The starting design is an antibody Fv modelled against a 2Fe-2S ferredoxin-type domain-containing protein from Bacteroidota, which it meets mainly through its three heavy-chain CDR loops. All structures and binding outcomes here are computed predictions, and none has been measured.

Target: MNMKEKNPPTEAEKLDSVQVTLTLNGNTKHIQWNKQMPLLDAILNAGIDVPYSCCRGNCGTCVCKLEEGEVRLRRNFVLSEIHLRQGLILACVSAPISKSIKINYDQLY

Starting design: VH: QVQLVQSGAEVKKPGSSVKVSCKASGYNFLRYQMSWVRQAPGQGLEWIGGIVPIIDHINYNAKFQGRVTITVDKSTTTAYMELSSLRSEDTAVYFCARNGGGRKGLNLDVWGQGTTVTVSS VL: DIQMTQSPSSLSASVGDRVTITCKASQSVSNSLAWYQQKPGKAPKFLIYAASNLASGVPDRFSGSGSGTDFTLTISSLQPEDFATYFCQQYRDYPFTFGQGTKLEIK

This is the structural model for those sequences.
Amino acid sequence: MNMKEKNPPTEAEKLDSVQVTLTLNGNTKHIQWNKQMPLLDAILNAGIDVPYSCCRGNCGTCVCKLEEGEVRLRRNFVLSEIHLRQGLILACVSAPISKSIKINYDQLY
Amino acid sequence: QVQLVQSGAEVKKPGSSVKVSCKASGYNFLRYQMSWVRQAPGQGLEWIGGIVPIIDHINYNAKFQGRVTITVDKSTTTAYMELSSLRSEDTAVYFCARNGGGRKGLNLDVWGQGTTVTVSS
Amino acid sequence: DIQMTQSPSSLSASVGDRVTITCKASQSVSNSLAWYQQKPGKAPKFLIYAASNLASGVPDRFSGSGSGTDFTLTISSLQPEDFATYFCQQYRDYPFTFGQGTKLEIK
Repeated sequence: MNMKEKNPPTEAEKLDSVQVTLTLNGNTKHIQWNKQMPLLDAILNAGIDVPYSCCRGNCGTCVCKLEEGEVRLRRNFVLSEIHLRQGLILACVSAPISKSIKINYDQLY
Repeated sequence: QVQLVQSGAEVKKPGSSVKVSCKASGYNFLRYQMSWVRQAPGQGLEWIGGIVPIIDHINYNAKFQGRVTITVDKSTTTAYMELSSLRSEDTAVYFCARNGGGRKGLNLDVWGQGTTVTVSS
Repeated sequence: DIQMTQSPSSLSASVGDRVTITCKASQSVSNSLAWYQQKPGKAPKFLIYAASNLASGVPDRFSGSGSGTDFTLTISSLQPEDFATYFCQQYRDYPFTFGQGTKLEIK
């Protein structure tokens, strides 16, 4: 993604975003998720270092726990129905459904 | 402190199987992939595969996929690698190693002490 | 599979020397390249990630450079504890692959 010379978001662009509450290493962060990008990209753009590798839903490295809200997985080659019922998602291929979500990288069960 | 402690040395006959354990401590076991790497005597390093523990997803080196089984026991934070149909060329030191992840990438930042497996008649 | 080729295979040097070890990938790995140090009978020790970033606790006499296919590990002033075998490793694509190693020996 090329971020060079990017203008600050307009009020309309802020209204087109999803509120994300994220738990990592015992800390809670609040970030804005632009609906035009996968969840992982929003997390990384906010300067938060979380696990990833393939970014295509193939390796499972970007797994986290969805505690509140809903997302759609664009691709899923690794999570079973049991994993999905437990609330596991793949951040690298998650697209927004809800206006806010809560995710956890520490408590994955 | 992050630590990986492996099971002891094994001497095996051709055609048998070996199962090596790797006990992890000092970090969130479920959040990091665990890799297995081997080194034949006087040779370089060869990546065997790795597992994402929370989902039991395995990324195999296709060279080993028919003979290797990688598993975890989440309750004991222990990873296992089992290699079947052993041949003399499987004689090597087998290491477990944690993948770092994130911006640092999937380098192998913490290693076990190694387990020597000797396959001889 | 991405093949990693190191040069030289072995190198003799004296304490205080500057040495350079190279690693070439068969296709681009961007900056997804790590370096490891291994002493006889020991597990590899993590030195450098993302081609140029030192791991925690690694002396600053070690440095890494390069991107794409051509990478370099440099030790600016050799110390007695630096005599070891060095491996590069790509982690861009599965399977992860290592260079064959460069043995650094005391002259």

Numbering runs sequentially along each chain rather than by an antibody scheme, and residues not marked heavy-chain or light-chain belong to the target. In CDR-H1, heavy-chain N28, L30 and R31 meet target N25, Y105, D106 and Y109. In CDR-H2, heavy-chain V52, I54, I55 and H57 cover a largely nonpolar patch that includes G60, V63, V78 and L108. In CDR-H3, heavy-chain R103 reaches L44 and D49, and heavy-chain L106 rests against S53.

Round 1 pairs heavy-chain I54V with light-chain Y94T in CDR-L3. The isoleucine lies against target V63, L88 and L108, while the tyrosine grazes C59 and T61. Would you expect these edits to destabilise the complex?

Prediction: No, stability likely stays about the same, and the starting design remains the baseline, our best so far. The valine keeps only L108 and the threonine has no steady partner. A new hydrogen bond from heavy-chain N59 to the target C59 backbone may offset the losses.

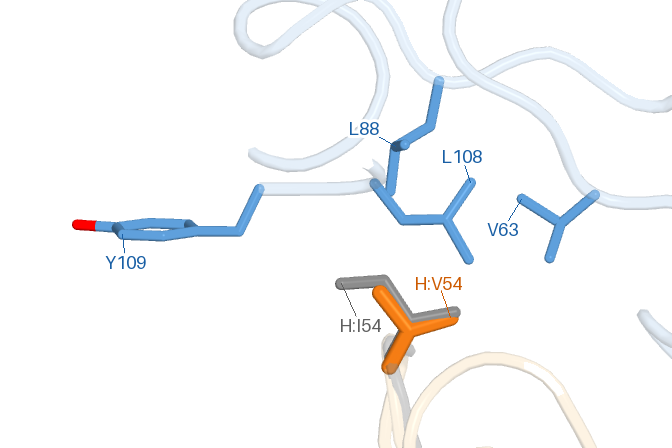
Heavy-chain I54V near target V63, L88 and L108, with the old side chain gray, the new one orange and target residues blue. The close-ups each come from a single predicted structure, whose polar contacts are dashed; the text goes by what most predictions agree on, which may be fewer bonds.

Round 2 turns to heavy-chain V52, which sits against target G60. Suppose V52H is introduced. What happens to binding?

Prediction: It probably weakens, so the edit is dropped. The complex cannot be placed with confidence, leaving only the inference that a larger, more polar ring fits poorly so close to the target backbone.

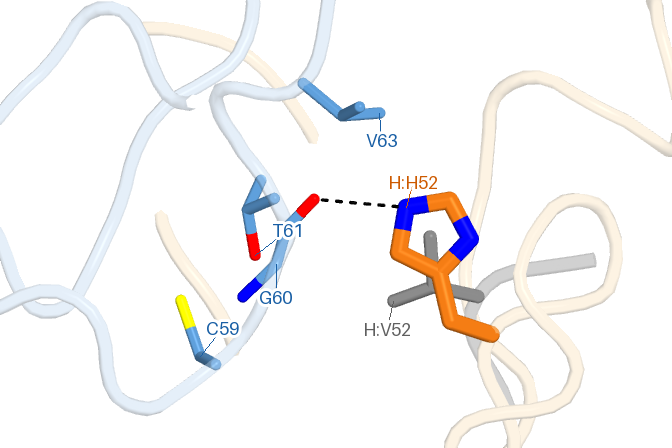
Heavy-chain V52H beside target C59, G60, T61 and V63.

Round 3 combines heavy-chain R31K and R103P. The first arginine hydrogen-bonds to target N25, leans on Y105 and forms a salt bridge with D106. The second hydrogen-bonds to D49 and the L44 backbone. Tighter or looser binding?

Prediction: Much tighter, and both edits enter the baseline. The lysine keeps the N25 and D106 links, and the proline rests on D49. Elsewhere, heavy-chain Q33 and N59 gain hydrogen bonds to target T61 and the C59 backbone respectively, and heavy-chain K104 meets Y52. Proline may steady CDR-H3 in a useful shape, but neither edit can be credited alone.

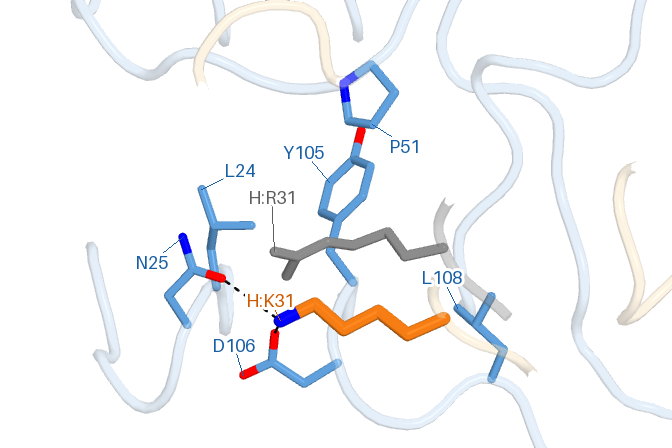
Heavy-chain R31K among target N25, Y105 and D106.

Round 4 makes heavy-chain Q33I in CDR-H1, replacing the glutamine that hydrogen-bonds to target T61. Would you expect this to destabilise the complex?

Prediction: No, the complex is likely stabilised, and the edit joins the baseline. Isoleucine settles against T61, though heavy-chain K104 leaves Y52. Threonine carries a methyl as well as a hydroxyl, so nonpolar contact may be worth more here than a hydrogen bond that competes with water.

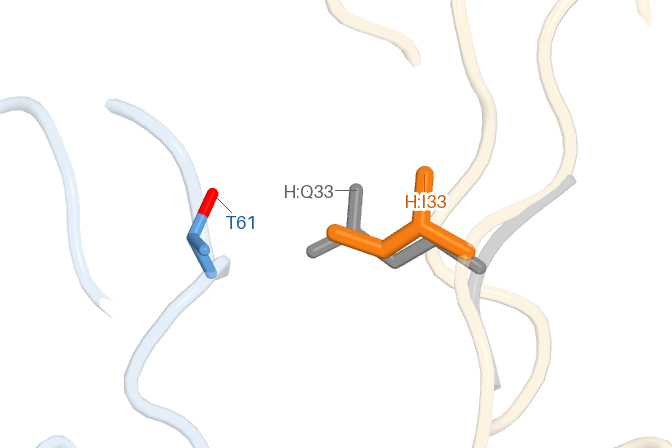
Heavy-chain Q33I next to target T61.

Round 5 brings heavy-chain K31R, H57F and P103G together with light-chain R92K. The lysine holds target N25 and D106, and the histidine hydrogen-bonds to the N58 backbone while touching C59 and V78. The proline skims D49, and the arginine hydrogen-bonds with S53. Suppose all four edits go in. What happens to binding?

Prediction: It probably weakens greatly, and the baseline stands. Heavy-chain R31 keeps only the D106 salt bridge, the phenylalanine keeps only V78, and light-chain K92 merely brushes S53 and C54. The lost hydrogen bonds may outweigh the glycine's new backbone bond to D49, though the blame cannot be divided.

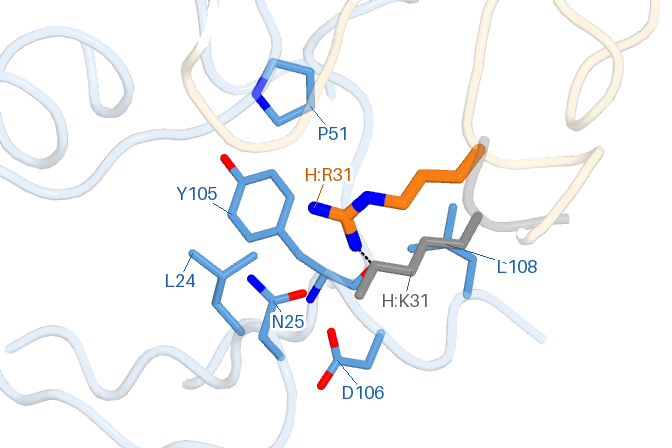
Heavy-chain K31R among target N25, Y105 and D106.

Round 6 makes heavy-chain V52L, lengthening a valine now in faint contact with target C59, G60 and V63. Tighter or looser?

Prediction: Much looser, so the valine stays. Leucine reaches G60, but the binder shifts. Heavy-chain K31 loses N25 and D106, heavy-chain L30 loses Y109, and light-chain R92 approaches the similarly charged target R56. With these neighbours, the extra bulk seems to cost CDR-H1 much of its hold.

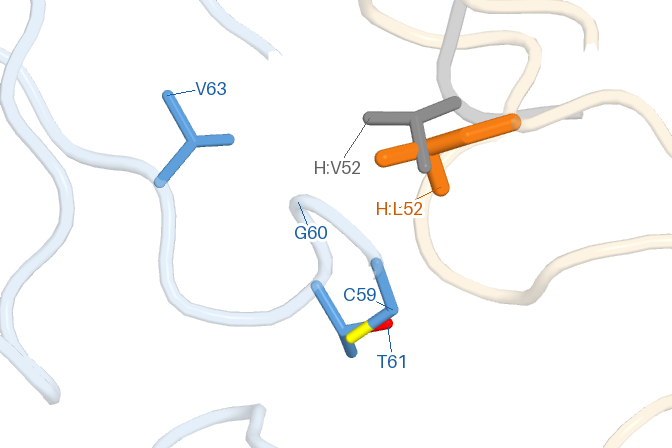
Heavy-chain V52L beside target C59, G60, T61 and V63.

Round 7 makes light-chain R92Q and Y94V in CDR-L3. The arginine hydrogen-bonds with target S53, while the tyrosine now lies against S53 and C59 and hydrogen-bonds to T61. Would you expect the pair to destabilise the complex?

Prediction: Yes, likely by a large margin, and neither is kept. The glutamine scarcely reaches S53, the valine makes no lasting contact, and heavy-chain I54 loses L88. The shorter side chains probably cannot span the gap, although either edit could dominate.

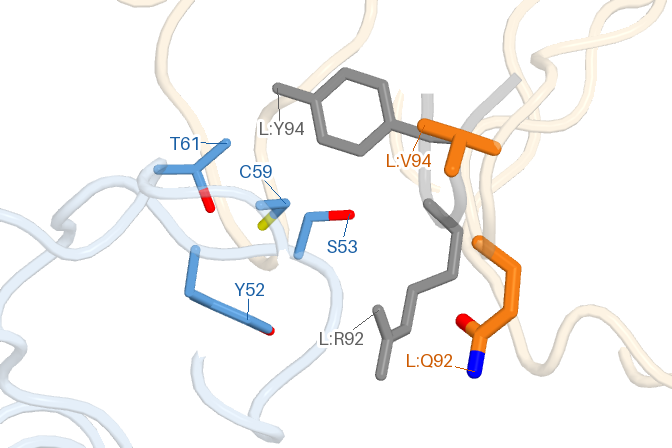
Light-chain Y94V and R92Q near target S53, C59 and T61.

Round 8 combines heavy-chain K31R, V52L and G101L with light-chain S32E. The lysine holds target N25 and D106, and the valine grazes C59, G60 and V63. Neither the CDR-H3 glycine nor the CDR-L1 serine has a steady contact. Suppose these are introduced together. What happens to binding?

Prediction: It likely improves, and all four enter the baseline. In a shifted pose, the arginine lies along P51 and V63 and hydrogen-bonds to the backbones of T61, V63 and Y105. Both leucines meet T61, heavy-chain L52 also covers G60, and the glutamate just reaches R56. Heavy-chain I55 gains contact with V63 and a backbone hydrogen bond to H83, while contacts with D106, Y109 and L88 are lost.

Heavy-chain V52L alone is predicted to hurt badly, and heavy-chain K31R belongs to the losing set in round 5. Their value therefore seems to depend on the accompanying edits and the pose.

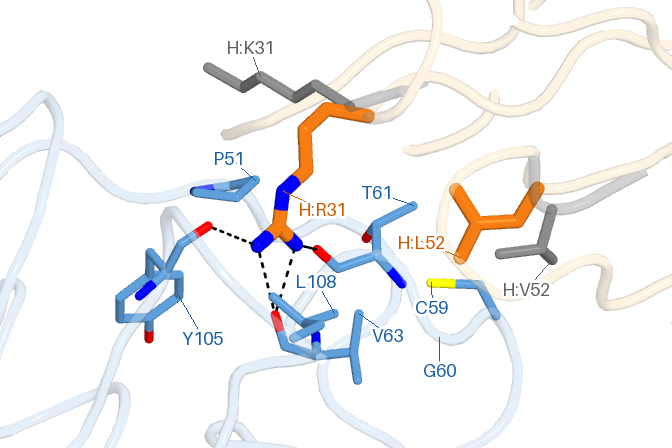
Heavy-chain K31R and V52L near target P51, G60, T61, V63 and Y105, with the old binder laid onto the new pose.

Round 9 makes heavy-chain I55H in CDR-H2. The isoleucine nestles against target V63 and H83, and its backbone hydrogen-bonds to H83. Tighter or looser?

Prediction: Much looser, and the baseline holds. Histidine keeps those contacts and even adds a hydrogen bond to the G60 backbone, so its own contacts do not explain the drop. Burying a polar ring may be costly, and heavy-chain R31 loses its bond to the T61 backbone.

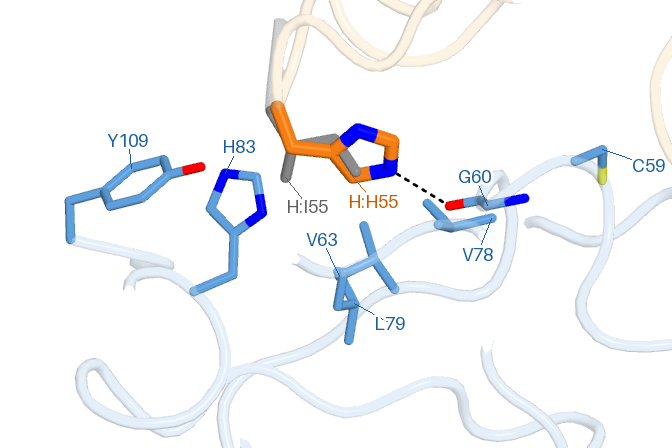
Heavy-chain I55H among target G60, V63 and H83.

Round 10 makes heavy-chain P103F in CDR-H3, where the proline now only brushes target Y52. Would you expect this to destabilise the complex?

Prediction: No, stability likely stays about the same, and proline remains. The phenylalanine hydrogen-bonds to Y52 through its backbone, so the large ring itself appears to add little.

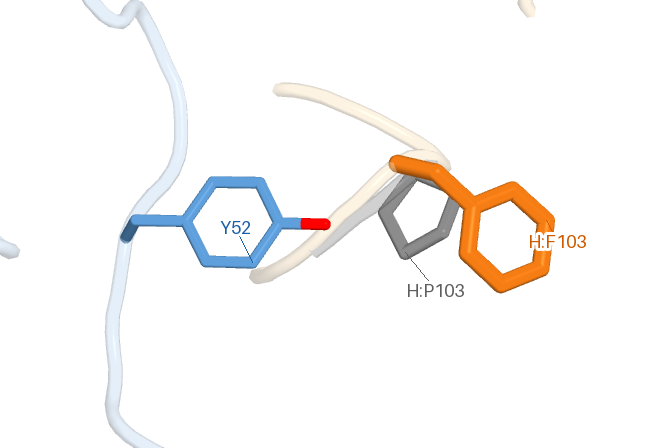
Heavy-chain P103F next to target Y52.

Round 11 combines heavy-chain R31I, I54F, H57F and G102Y. The arginine touches target P51 and V63 and bonds to the T61, V63 and Y105 backbones. The isoleucine meets L108, the histidine meets V78, and the glycine shares a backbone hydrogen bond with Y52. Suppose all four change. What happens to binding?

Prediction: It probably weakens, and none is carried forward. Heavy-chain F54 keeps L108, heavy-chain F57 spreads over C59, F77 and V78, and the tyrosine adds side-chain contact with Y52. Heavy-chain I31, however, touches only P51. Losing the arginine's hydrogen bonds is a plausible cause, though this round does not isolate it.

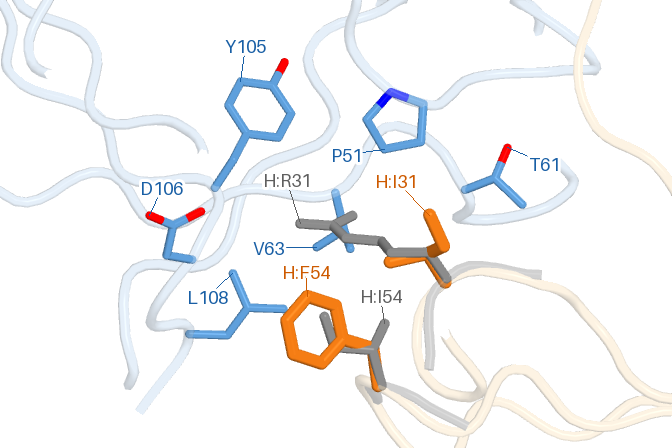
Heavy-chain R31I and I54F near target P51, T61, V63, Y105 and L108.

Round 12 makes heavy-chain G105K, at a CDR-H3 glycine in slight contact with target S53. Tighter or looser?

Prediction: Neither, really, so glycine stays. The lysine finds no steady partner and may simply face solvent. Nearby, the backbone hydrogen bond to S53 passes from heavy-chain G100 to heavy-chain G102, apparently an even trade.

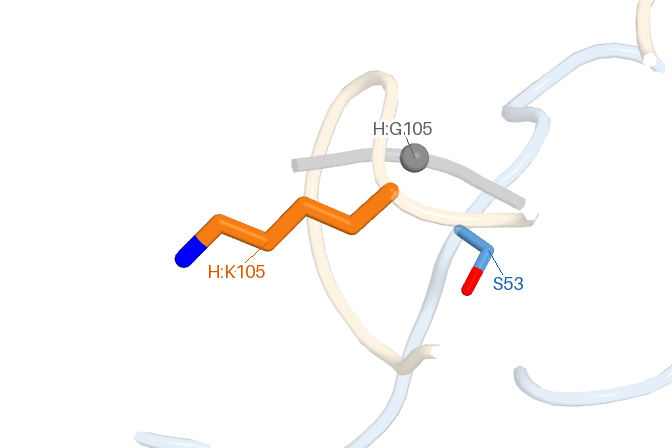
Heavy-chain G105K near target S53.

Round 13 makes heavy-chain L101Q, replacing the CDR-H3 leucine that rests on target T61. Would you expect this to destabilise the complex?

Prediction: No, stability is likely much the same, and leucine is retained. Glutamine touches both P51 and T61, while heavy-chain I33 and L52 lose contact with T61. Reach may matter more here than strictly nonpolar character.

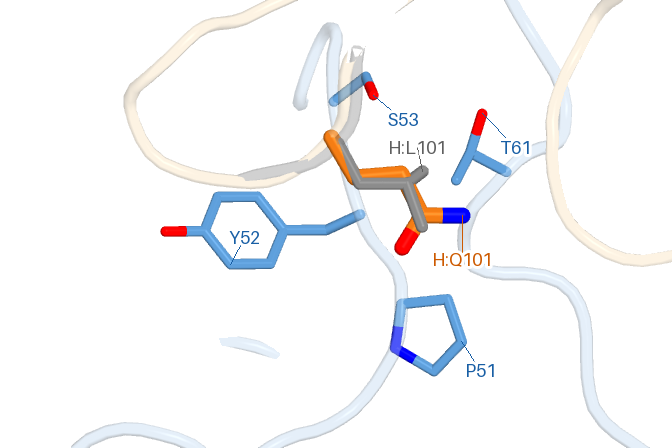
Heavy-chain L101Q beside target P51 and T61.

Round 14 concerns heavy-chain H57 in CDR-H2, which leans on target V78. Suppose H57F is introduced alone. What happens to binding?

Prediction: Probably little change at all, and the baseline keeps histidine. Phenylalanine holds V78 and adds C59. The histidine makes no hydrogen bond to the target in this pose, so either ring can presumably do the job.

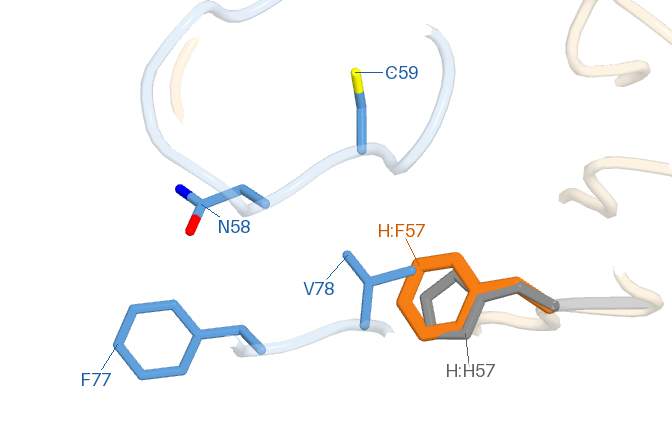
Heavy-chain H57F near target C59, F77 and V78.

Round 15 makes heavy-chain G102R, at the CDR-H3 glycine whose backbone hydrogen-bonds to that of target Y52. Tighter or looser?

Prediction: Neither, really, and the baseline is unchanged. Arginine preserves that bond, lies along Y52 and S53, and bonds to the S53 backbone. These gains may be cancelled as heavy-chain R31 loses its bond to T61 and heavy-chain G100 loses its bond to S53.

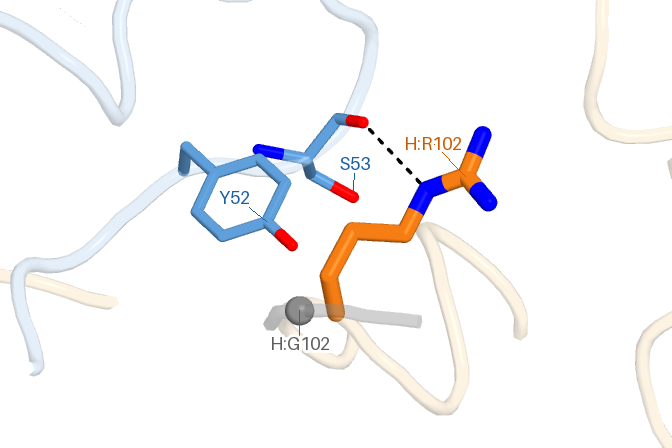
Heavy-chain G102R beside target Y52 and S53.

Round 16 makes heavy-chain G102P at the same glycine, with its backbone link to target Y52. Would you expect this to destabilise the complex?

Prediction: Yes, the complex is likely destabilised, and the edit is set aside. Proline touches Y52 and S53, but the backbone hydrogen bond disappears. Proline lacks an amide hydrogen and restricts the backbone, either of which could explain why it loses a bond that arginine and tyrosine keep.

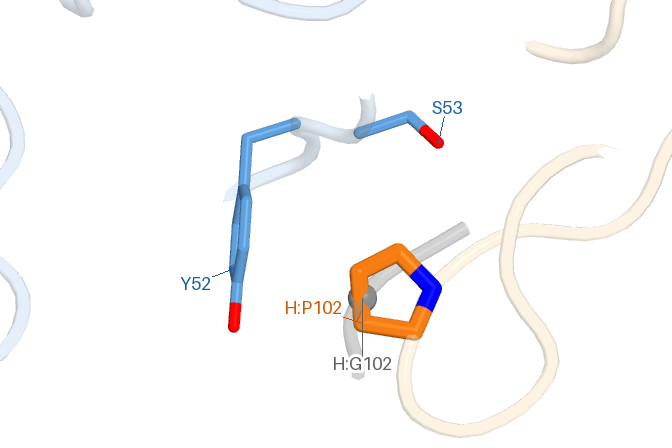
Heavy-chain G102P beside target Y52 and S53.

Round 17 concerns light-chain R92, which lies against target R56 despite their shared positive charge and hydrogen-bonds to it through its own backbone. Suppose light-chain R92Y is introduced. What happens to binding?

Prediction: Probably little change, so arginine stays. Tyrosine keeps the contact and the backbone bond without the repulsion, but light-chain D93 loses its salt bridge to R56. The two effects may balance.

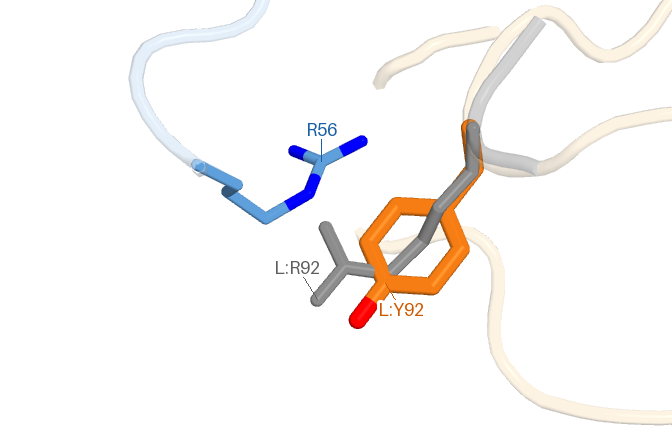
Light-chain R92Y next to target R56.

Round 18 pairs heavy-chain I55H with light-chain Y94S. The isoleucine sits against target V63 and H83, while the tyrosine only skims N58 and C59. Tighter or looser?

Prediction: Much looser, and neither edit is kept. The modelled arrangement is too uncertain to read contacts from. The histidine alone gives a large predicted loss in round 9, so it may well account for this one.

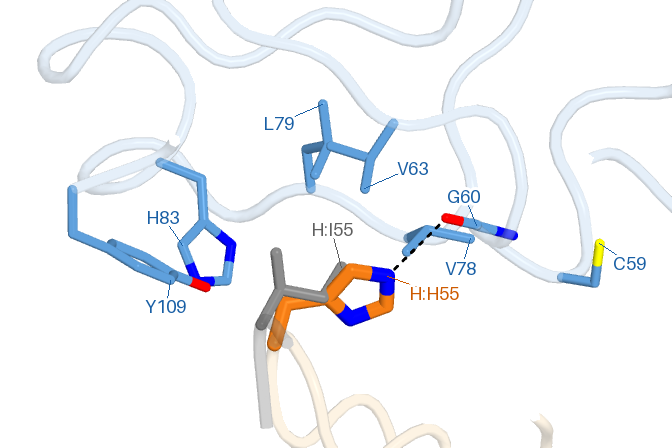
Heavy-chain I55H among target G60, V63 and H83.

The best design overall is the baseline from round 8, predicted to bind far better than the start. It carries heavy-chain Q33I, V52L, G101L and R103P and light-chain S32E, with heavy-chain position 31 back at its original arginine.

Final design: VH: QVQLVQSGAEVKKPGSSVKVSCKASGYNFLRYIMSWVRQAPGQGLEWIGGILPIIDHINYNAKFQGRVTITVDKSTTTAYMELSSLRSEDTAVYFCARNGLGPKGLNLDVWGQGTTVTVSS VL: DIQMTQSPSSLSASVGDRVTITCKASQSVSNELAWYQQKPGKAPKFLIYAASNLASGVPDRFSGSGSGTDFTLTISSLQPEDFATYFCQQYRDYPFTFGQGTKLEIK

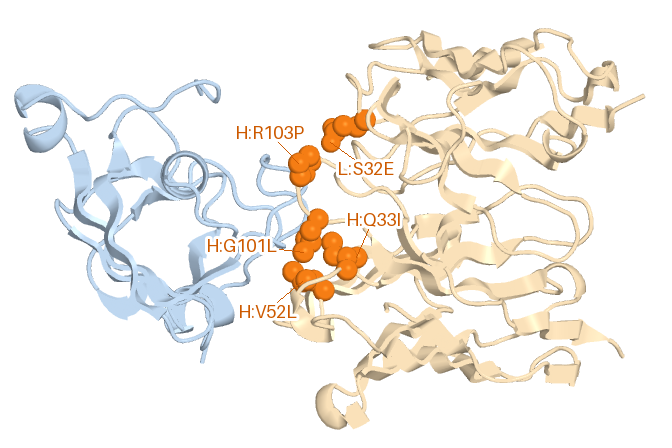
The whole final complex, with the target pale blue, the binder pale orange and the side chains that differ from the start shown as orange spheres.

Against this target, the predictions favor nonpolar cover over C59, G60, T61 and V63, supported by hydrogen bonds to the target backbone. Heavy-chain I33, L52, I55 and L101 supply the cover, and heavy-chain R31 has the length and donors to bond with T61, V63 and Y105. At the edges, heavy-chain I54 meets L108, the backbones of heavy-chain G100 and G102 hold target S53 and Y52, and acidic light-chain D93 pairs with R56.

In the final pose, the predictions tolerate single swaps to phenylalanine at heavy-chain 57 or 103, glutamine at heavy-chain 101, arginine at heavy-chain 102, lysine at heavy-chain 105 or tyrosine at light-chain 92, without clear gain. They disfavor histidine at heavy-chain 52 or 55 and proline at heavy-chain 102. Combined edits also caution against isoleucine at heavy-chain 31 and against shortening light-chain 92 and 94 together. Leucine at heavy-chain 52 is favored only alongside its companion edits, so it is best carried over with them.